Substitutions in an antibody Fv against a pyridoxamine 5'-phosphate oxidase N-terminal domain-containing protein

Target, pyridoxamine 5'-phosphate oxidase N-terminal domain-containing protein: MATDPRNPSDSYLSFWREYHMCTLTTPRPNGTPHVVAVGVTYDPEGGYARVITNKHSRKVANVLAAGPDGARVAVCQVDRRRWATLEGVAHIRTEAEAVADAVARYAERYGRTPAENPDRVVIEIALTRAMGRA

Starting Fv: VH: EVQLVQSGAEVKKPGASVKVSCKASGYTSTPSYAHWVRQAPGQGLEWIGYIKLRTLLTTYARKFQGRVTMTADTSTSTVYMELSSLRSEDTAVYYCARFVFTRGNLKVYWGQGTLVTVSS VL: DVQVTQSPSSLSASVGDRVTITCRSSQSLDFLEQRNALSWYLHKPGKAPQLLIYEASNLYSGVPDRFSGSGSGTDFTLTISSLQPEDFATYYCQQRYDSYRTFGQGTKVEIK

Predicted complex (target, then binder):
């Protein structure tokens, strides 16, 4: 079981490289959880997880509402008895280079290039904890 | 410019195995997926599976589970598809394809095709 | 399993005709907030398949703009606005929603 998100076991990392739909939990302004289905890419070398999404979405609004210190968030995937959660602090990236990098990582994991979308942004999660059994 | 060259035509008997190769020239380090697709005479295109070249993770169509193995040799920039327990309905032209994902671009390269004939 | 079915199975057309081919999926191909996970291919005997459209409506590099894709959810369309001699071929949709890839049965476009 991995506890350092920058130094995962081979099996933990492999699980995040397999094709799995994930959840993202973000805090609403009132503190209640918002949970939706997302794609996730895990970058242990950089210490990040990334979610590409539309700038108008509730998940982006929730991250922005947390202010400049970022939002505490989690992403999770489950495959029968295997599961993995990455926790961290999220900020929104809008820079063209950051979005292009996240799209490339997404395409590599999921085997699809997302269509062009001028409203695409990245929820960039600076990872603090890795949990799970994979 | 990437070019995929597949191994030559094969004639096999039922129950045998075949291993088709697909060598990429001119470019080997970019993250990519290698797909295999076939077309039997008088039939449509049929997807067999892929191998993800950075991690060697594979996914096979359910129809081929247990009979197909995809591997890669990074030192020669070659991917392989091995199909075992051959039947006459496995007679087809087999194509490899490489899907390359870079910075919002998609590039798709195809091999020339390999005829595999399974005859009793 | 995600299945896709094309219509028609074949059609005859003349150069200059507008051609429409449909693809229906057994479930929605809306992949999480991303565009629909459907591609269109062209295939001629003795040649490798060619990608035309990806993500339902995006034209692959180098493909003429007489080709267009539309649709969402379960219903998708490939349109050739003015058929050219090189367009007589078999056309396939392919779902890319899950980790599998599933081709439709194909639509053969023949010269009238």

The site comprised target residues R17 to M21, a helix and loop running from Y106 to A115, and strand residues including A37, V38, I52 and R120. VH lay against R17, E18 and the end of the helix, while CDR-L1 of VL reached across M21 and R112 to the strands. Binder residues are marked VH or VL, and unmarked residues belong to the target. Numbering is sequential along each chain and follows no antibody scheme.

Each design was built on, and compared with, the reference, meaning the best design up to that point and initially the starting Fv. All structures and binding effects were computed, and would need to be confirmed by experiment.

Design 1. Introducing VH L57K with VL Q34Y/D98Y was predicted to lower binding sharply. In the reference, VH L57 rested against R17 and E18, VL Q34 lay against I52 and Y106 and hydrogen-bonded to R120, and VL D98 only grazed Y19. The variant could not be placed reliably on the target. Lysine may have been repelled by R17, or tyrosine may have fitted the glutamine site poorly, but the effects were not separable.

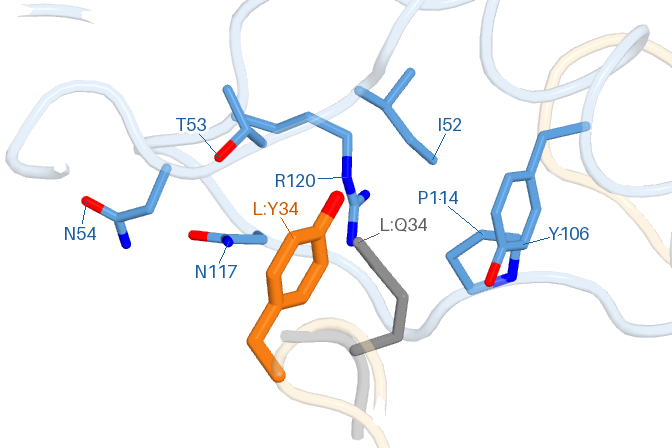
VL Q34Y overlaid on the reference pose near target I52, Y106 and R120, with the old side chain gray, the new one orange and target residues blue. Here and below, any dashes link polar atoms that lie close in one sampled model; only those that persist from model to model count as bonds in the text.

Design 2. Carrying VL F31Y/N36S, the binder formed a far weaker predicted interaction than the reference. VL F31 had been surrounded by Y19, M21, Y106, Y110 and R112, whereas VL N36 scarcely reached R112. No dependable complex emerged. Burying a hydroxyl without a hydrogen-bond partner is costly, which could count against tyrosine in this largely nonpolar pocket, although the serine may also have altered the loop.

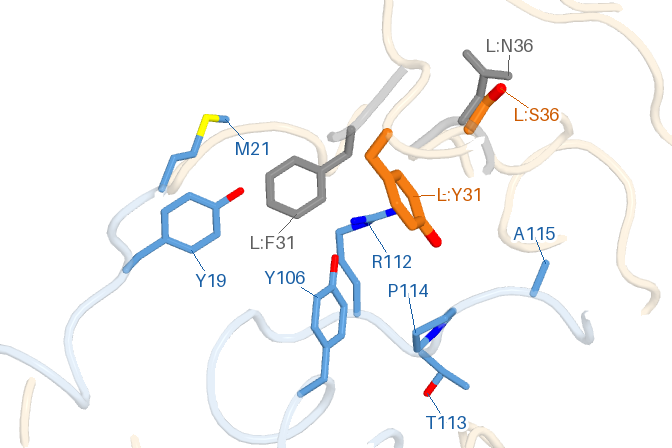
VL F31Y/N36S overlaid on the reference pose, with target Y19, M21, Y106 and R112.

Design 3. When VH F101V and VL F31R were introduced, predicted binding weakened greatly, and the binding geometry was uncertain. Two rings were removed: VH F101 had covered A107, G111, R112 and T113, and VL F31 had occupied the pocket beside M21. Valine probably could not span the same surface, and arginine would have brought a positive charge close to R112.

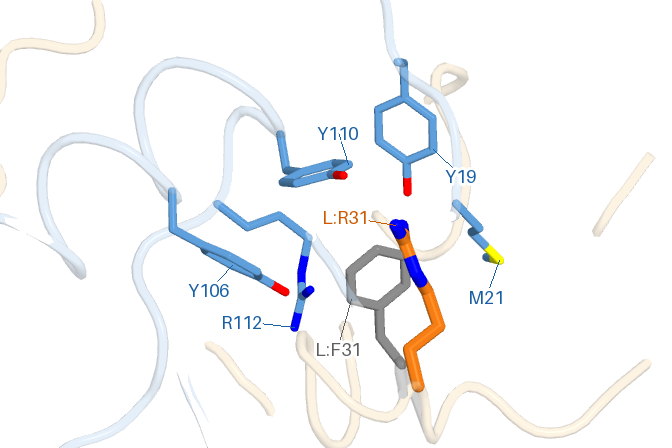
VL F31R superimposed on the reference pose among target Y19, M21, Y106, Y110 and R112.

Design 4. Predicted binding, given VL L32G, dropped steeply. The leucine had covered a hydrophobic patch formed by M21, A37 and V38, and without it the binder had no well-defined placement. This single substitution showed that the position mattered, probably because glycine left the patch uncovered and made the loop more flexible.

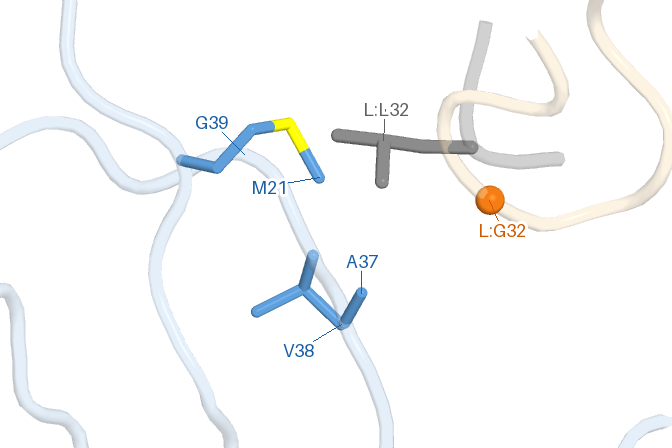
VL L32G beside target M21, A37, V38 and G39.

Design 5. Introducing VH Y33R/R103Y with VL S99G lowered computed binding by a wide margin. VH Y33 had sat against the end of the helix, hydrogen-bonding to the backbone of E108, R109 and G111. VL S99 had touched Y19, and VH R103 had only skimmed the helix from E97 to A104. The new contacts could not be established. Loss of the VH Y33 network was a plausible cause, though it was not tested alone.

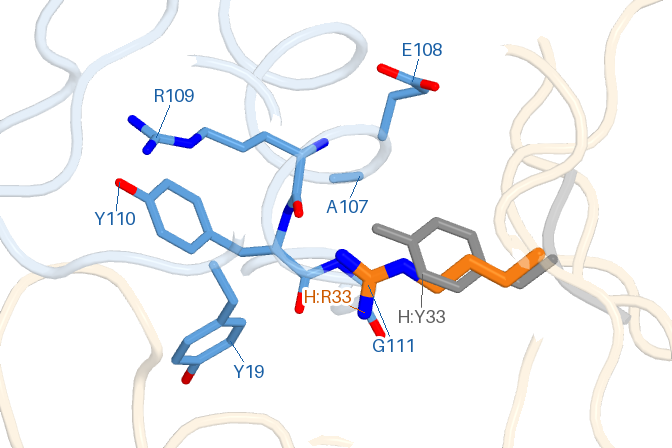
VH Y33R overlaid on the reference pose, with target Y19 and A107 to G111.

Design 6. Carrying VH T55D, the binder formed a stronger predicted interaction than the reference. Threonine had rested on R17, whereas aspartate lay near the like-charged E108. In addition, VL F31 lost contact with Y19 and Y110, and VL Y97 with M21. These changes did not explain the gain, although longer-range attraction between aspartate and R17 may have helped. This design became the reference.

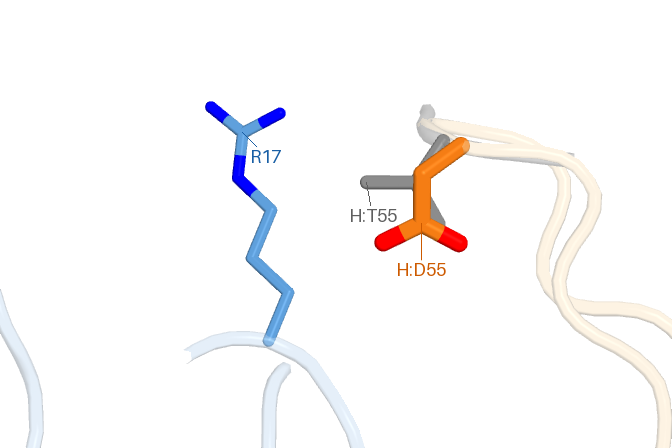
VH T55D beside target R17.

Design 7. When VH P31K and VL R101T were introduced, modelled binding weakened. Lysine kept the contact that proline had made with E108, but threonine lost the hydrogen bond from VL R101 to the G111 backbone and found no lasting partner. VH R54 gained contact with E108, while VL F31, VL Q34 and VL E55 lost interactions with Y106, R112 and A115, respectively. The shorter side chain may have loosened the VL side of the interface.

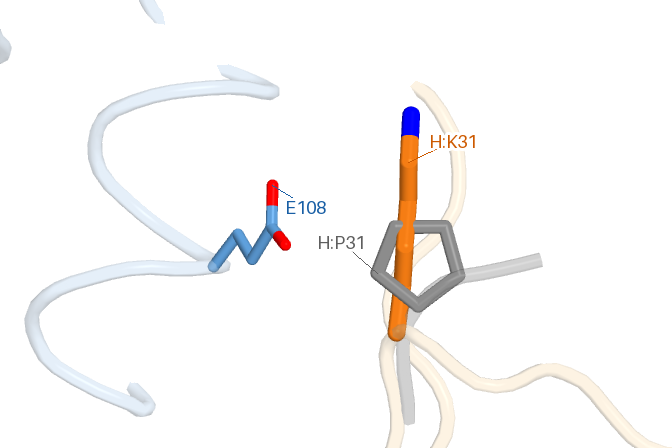
VH P31K beside target E108.

Design 8. Computed binding, given VH P31N/D55N, dropped markedly. VH N31 made only marginal contact with E108, as did VH N55 with R17. The close like-charge pairings of VH D55 with E108 and VH R54 with R17 both disappeared, yet the design fared worse. The proline contact, the aspartate charge or both apparently outweighed that relief.

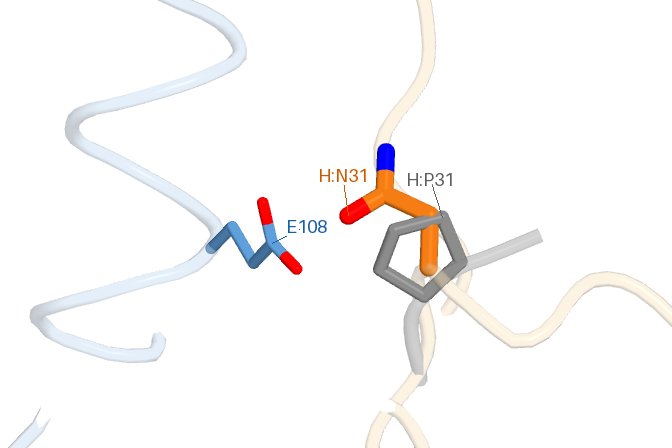
VH P31N beside target E108.

Design 9. Introducing VH P31K with VL D98E left predicted binding essentially intact. Lysine again lay against E108, now joined by VH K52. VL E98 made fuller contact with Y19 than aspartate had and formed a backbone hydrogen bond to it, while VL Y97 lost its own, suggesting an even exchange. The tolerance of lysine here pointed to VL R101T as the likelier liability in design 7. Neither substitution was kept.

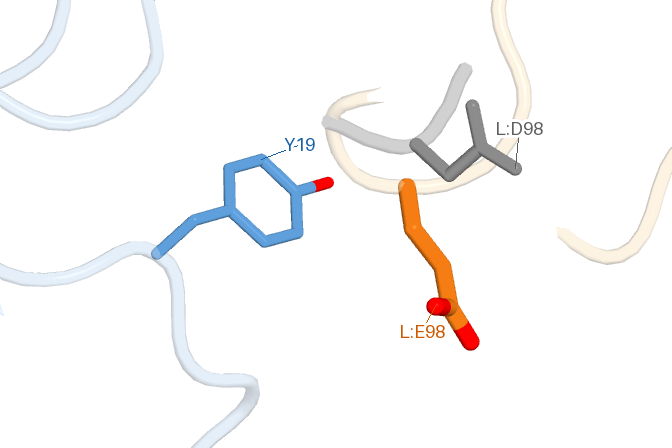
VL D98E beside target Y19.

Design 10. Carrying VH L57G, the binder formed a much weaker modelled interaction than the reference and had no reliable orientation on the target. Leucine had lain against R17 and E18. Although charged at their tips, both have aliphatic stems that a nonpolar side chain can cover, and glycine presumably gave up that packing.

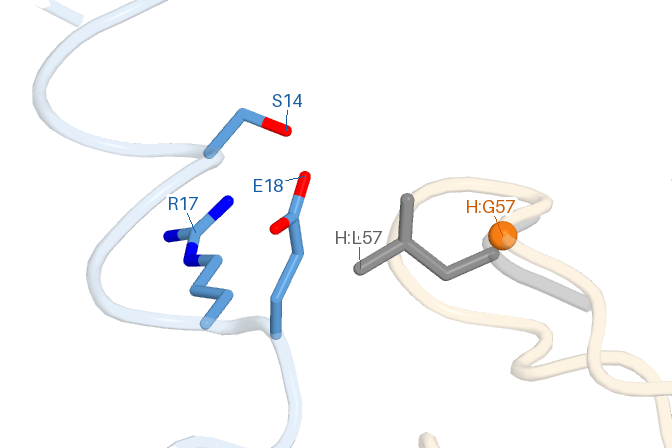
VH L57G superimposed on the reference pose, with target S14, R17 and E18.

Design 11. When VH P31Y/R103L and VL L32G were introduced, predicted binding weakened severely. The replaced residues had contacted E108 (VH P31), D101 (VH R103), and A37 and V38 (VL L32), and no trustworthy complex was obtained for their replacements. VL L32G had been very damaging alone in design 4 and could have accounted for this result, so little could be inferred about the VH substitutions.

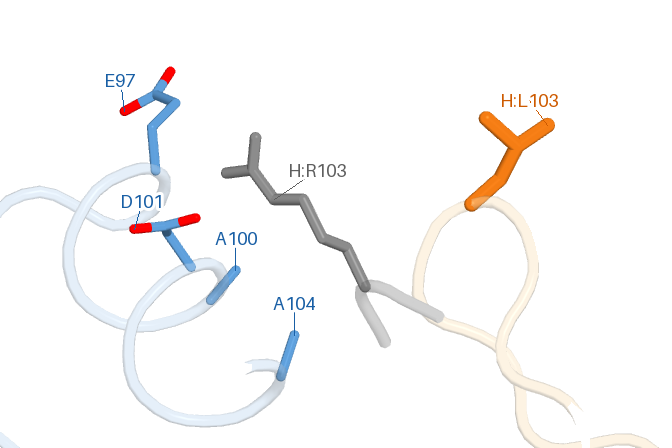
VH R103L overlaid on the reference pose, with target E97, A100, D101 and A104.

Design 12. Predicted binding, given VL F31L/R96A, rose. Leucine leaned on R112, where phenylalanine had contacted M21 and Y106. Alanine gave up the hydrogen bond from VL R96 to the G111 backbone and just brushed R112. CDR-L1 contacts also shifted: VL E33 bonded to the N54 backbone and VL R35 to Y106, while VL Q34 lost I52, Y106 and R112. Removing a bulky cation near R112 may have been worth more than the lost bond. This design became the reference.

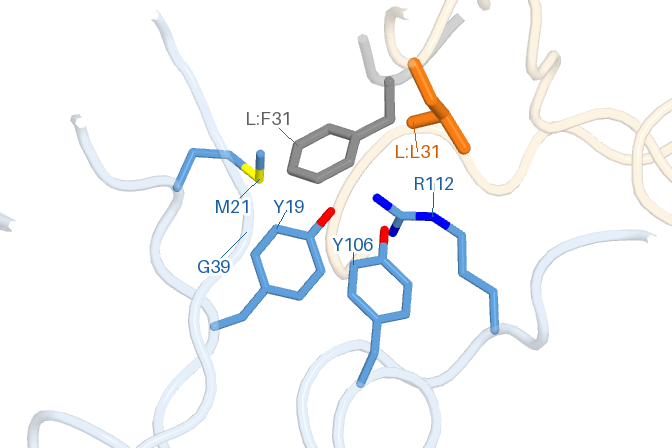
VL F31L among target Y19, M21, G39, Y106 and R112.

Design 13. Introducing VH D55T/R103P was predicted to lower binding substantially. Threonine retained little of the contact between VH D55 and R17. Proline lay against A100 and A104 but could not replace the salt bridge from VH R103 to D101 or its hydrogen bond to the E97 backbone. The result agreed with the preference for aspartate in design 6, although proline may also have distorted CDR-H3.

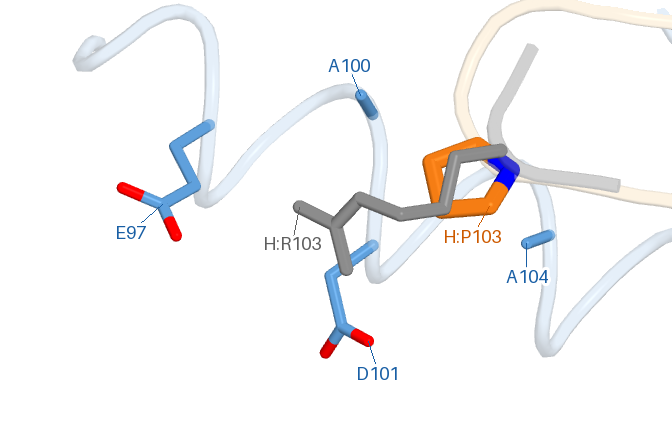
VH R103P beside target E97, A100, D101 and A104.

Design 14. Carrying VL N58T, the binder formed a predicted interaction that roughly matched that of the reference. Threonine touched A115 as asparagine had, so either small polar residue appeared adequate. The salt bridge between VH R103 and D101 was lost at no evident cost, suggesting that it contributed little. The reference was unchanged.

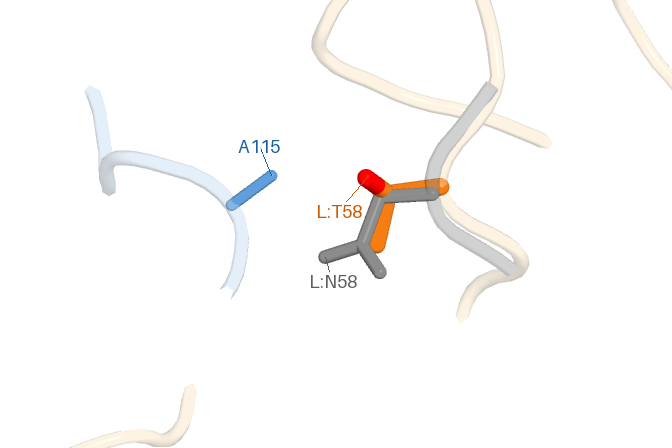
VL N58T beside target A115.

Design 15. When VL L31F was introduced, computed binding stayed about the same. The ring contacted M21, whereas leucine had contacted R112. VL Q34 regained Y106, and VL R35 and VL A37 engaged R112, but VL R35 lost its hydrogen bond to Y106 and VH R103 parted from D101. Because the two hydrophobic residues performed alike, VL R96A was the probable source of the gain in design 12, which remained the reference.

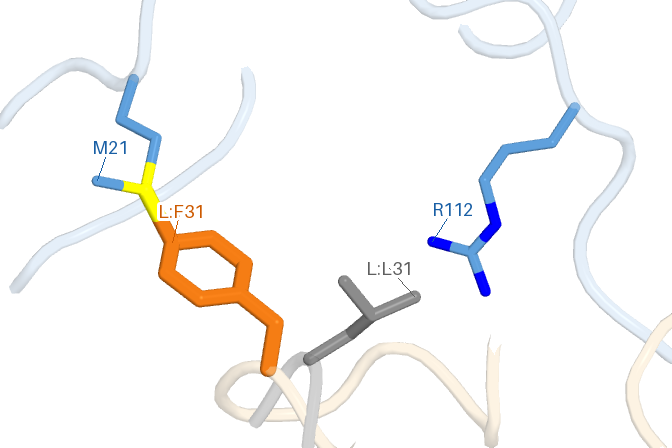
VL L31F beside target M21 and R112.

Design 16. Modelled binding, given VL L31F/R35G/Y54H, rose. Phenylalanine now reached Y19, M21, Y106 and Y110 as well as R112. Glycine, which only grazed A115, gave up the contacts of VL R35 with Y106 and P114 but removed a positive charge near R112 and R120. In the framework, VL H54 lost the faint contact that tyrosine had made with T113. VL L32 gained M21 and VL Q34 gained I52, while VH R103 lost E97 and D101. Since VL L31F alone had been neutral, relief of repulsion and crowding may have let CDR-L1 settle more closely, though a role for histidine was not excluded. This design became the reference.

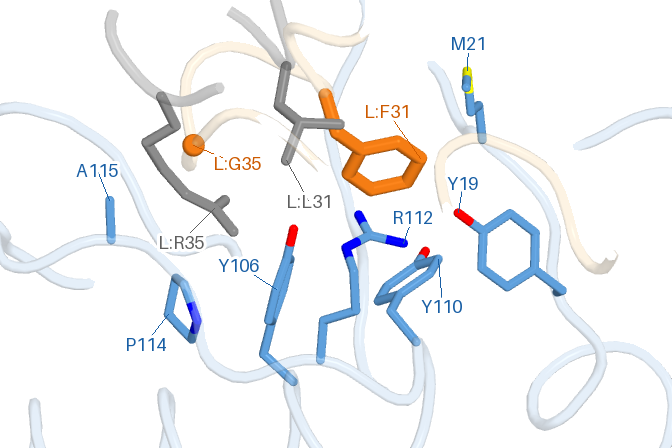
VL L31F/R35G with target Y19, M21, Y106, Y110, R112, P114 and A115.

Design 17. Introducing VH L57W with VL E55Q/Y97F lowered predicted binding. Tryptophan kept contact with E18 but lost R17. Glutamine exchanged the salt bridge between VL E55 and R112 for a hydrogen bond to the T113 backbone and contacts extending to A115. VL F97 preserved the interactions with Y19 and M21 and added a backbone hydrogen bond to R112. Elsewhere, VH K52 and VH R103 gained contacts, while VL F31 lost Y110 and VL A96 no longer rested on R112. The additions apparently did not offset the lost charge pairing or packing, and the design was set aside.

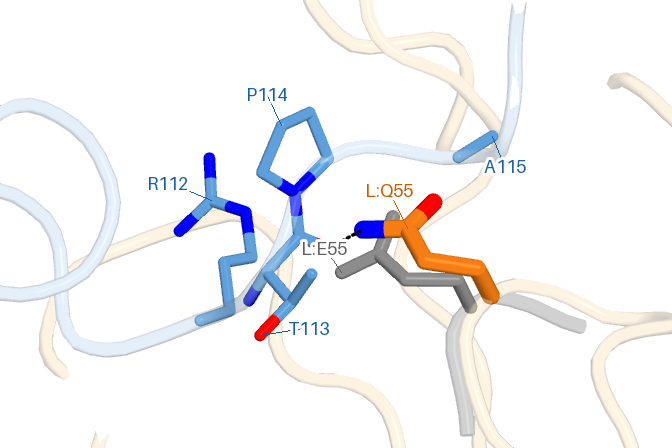
VL E55Q beside target R112, T113, P114 and A115.

Design 16 was the best overall, with far stronger predicted binding than the starting Fv and a confidently modelled interface. It carried VH T55D and VL R35G/Y54H/R96A, with VL position 31 restored to phenylalanine.

Final Fv: VH: EVQLVQSGAEVKKPGASVKVSCKASGYTSTPSYAHWVRQAPGQGLEWIGYIKLRDLLTTYARKFQGRVTMTADTSTSTVYMELSSLRSEDTAVYYCARFVFTRGNLKVYWGQGTLVTVSS VL: DVQVTQSPSSLSASVGDRVTITCRSSQSLDFLEQGNALSWYLHKPGKAPQLLIHEASNLYSGVPDRFSGSGSGTDFTLTISSLQPEDFATYYCQQAYDSYRTFGQGTKVEIK

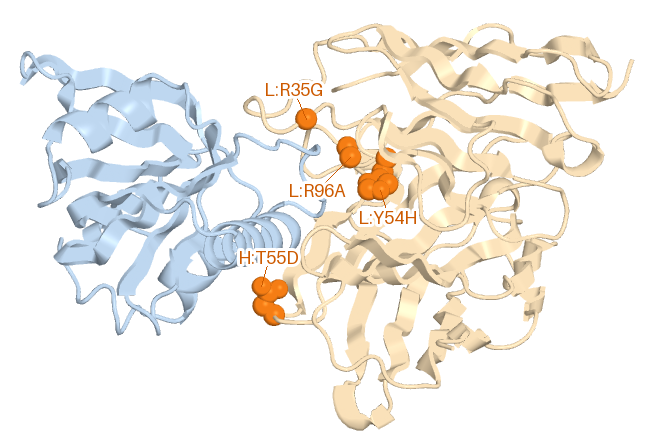
The whole final complex, with the target pale blue, the binder pale orange and side chains that differ from the start as orange spheres.

The predictions favored a hydrophobic pair in CDR-L1: phenylalanine at VL 31, in the pocket formed by Y19, M21, Y106, Y110 and R112, and leucine at VL 32, over M21, A37 and V38. Leucine was also tolerated at VL 31. On VH, they favored leucine at position 57 against R17 and E18, and aspartate at position 55 beside R17. The best design also retained VH Y33 and VH F101 at the end of the helix, VL Q34 bonded to I52 and R120, and VL E55 paired with R112, although these were only ever replaced alongside other residues.

Near the basic R112 and R120, the predictions favored small, uncharged side chains over arginine at VL 96 and, less certainly, at VL 35. The clearest substitutions to avoid were glycine at VL 32 or VH 57. Combined substitutions also argued against tyrosine or arginine at VL 31, and against removing the acidic side chain at VH 55 or VL 55. Overall, the computed preference was for a binder that covered the nonpolar patches and complemented the target's arginines, even at the cost of an individual hydrogen bond.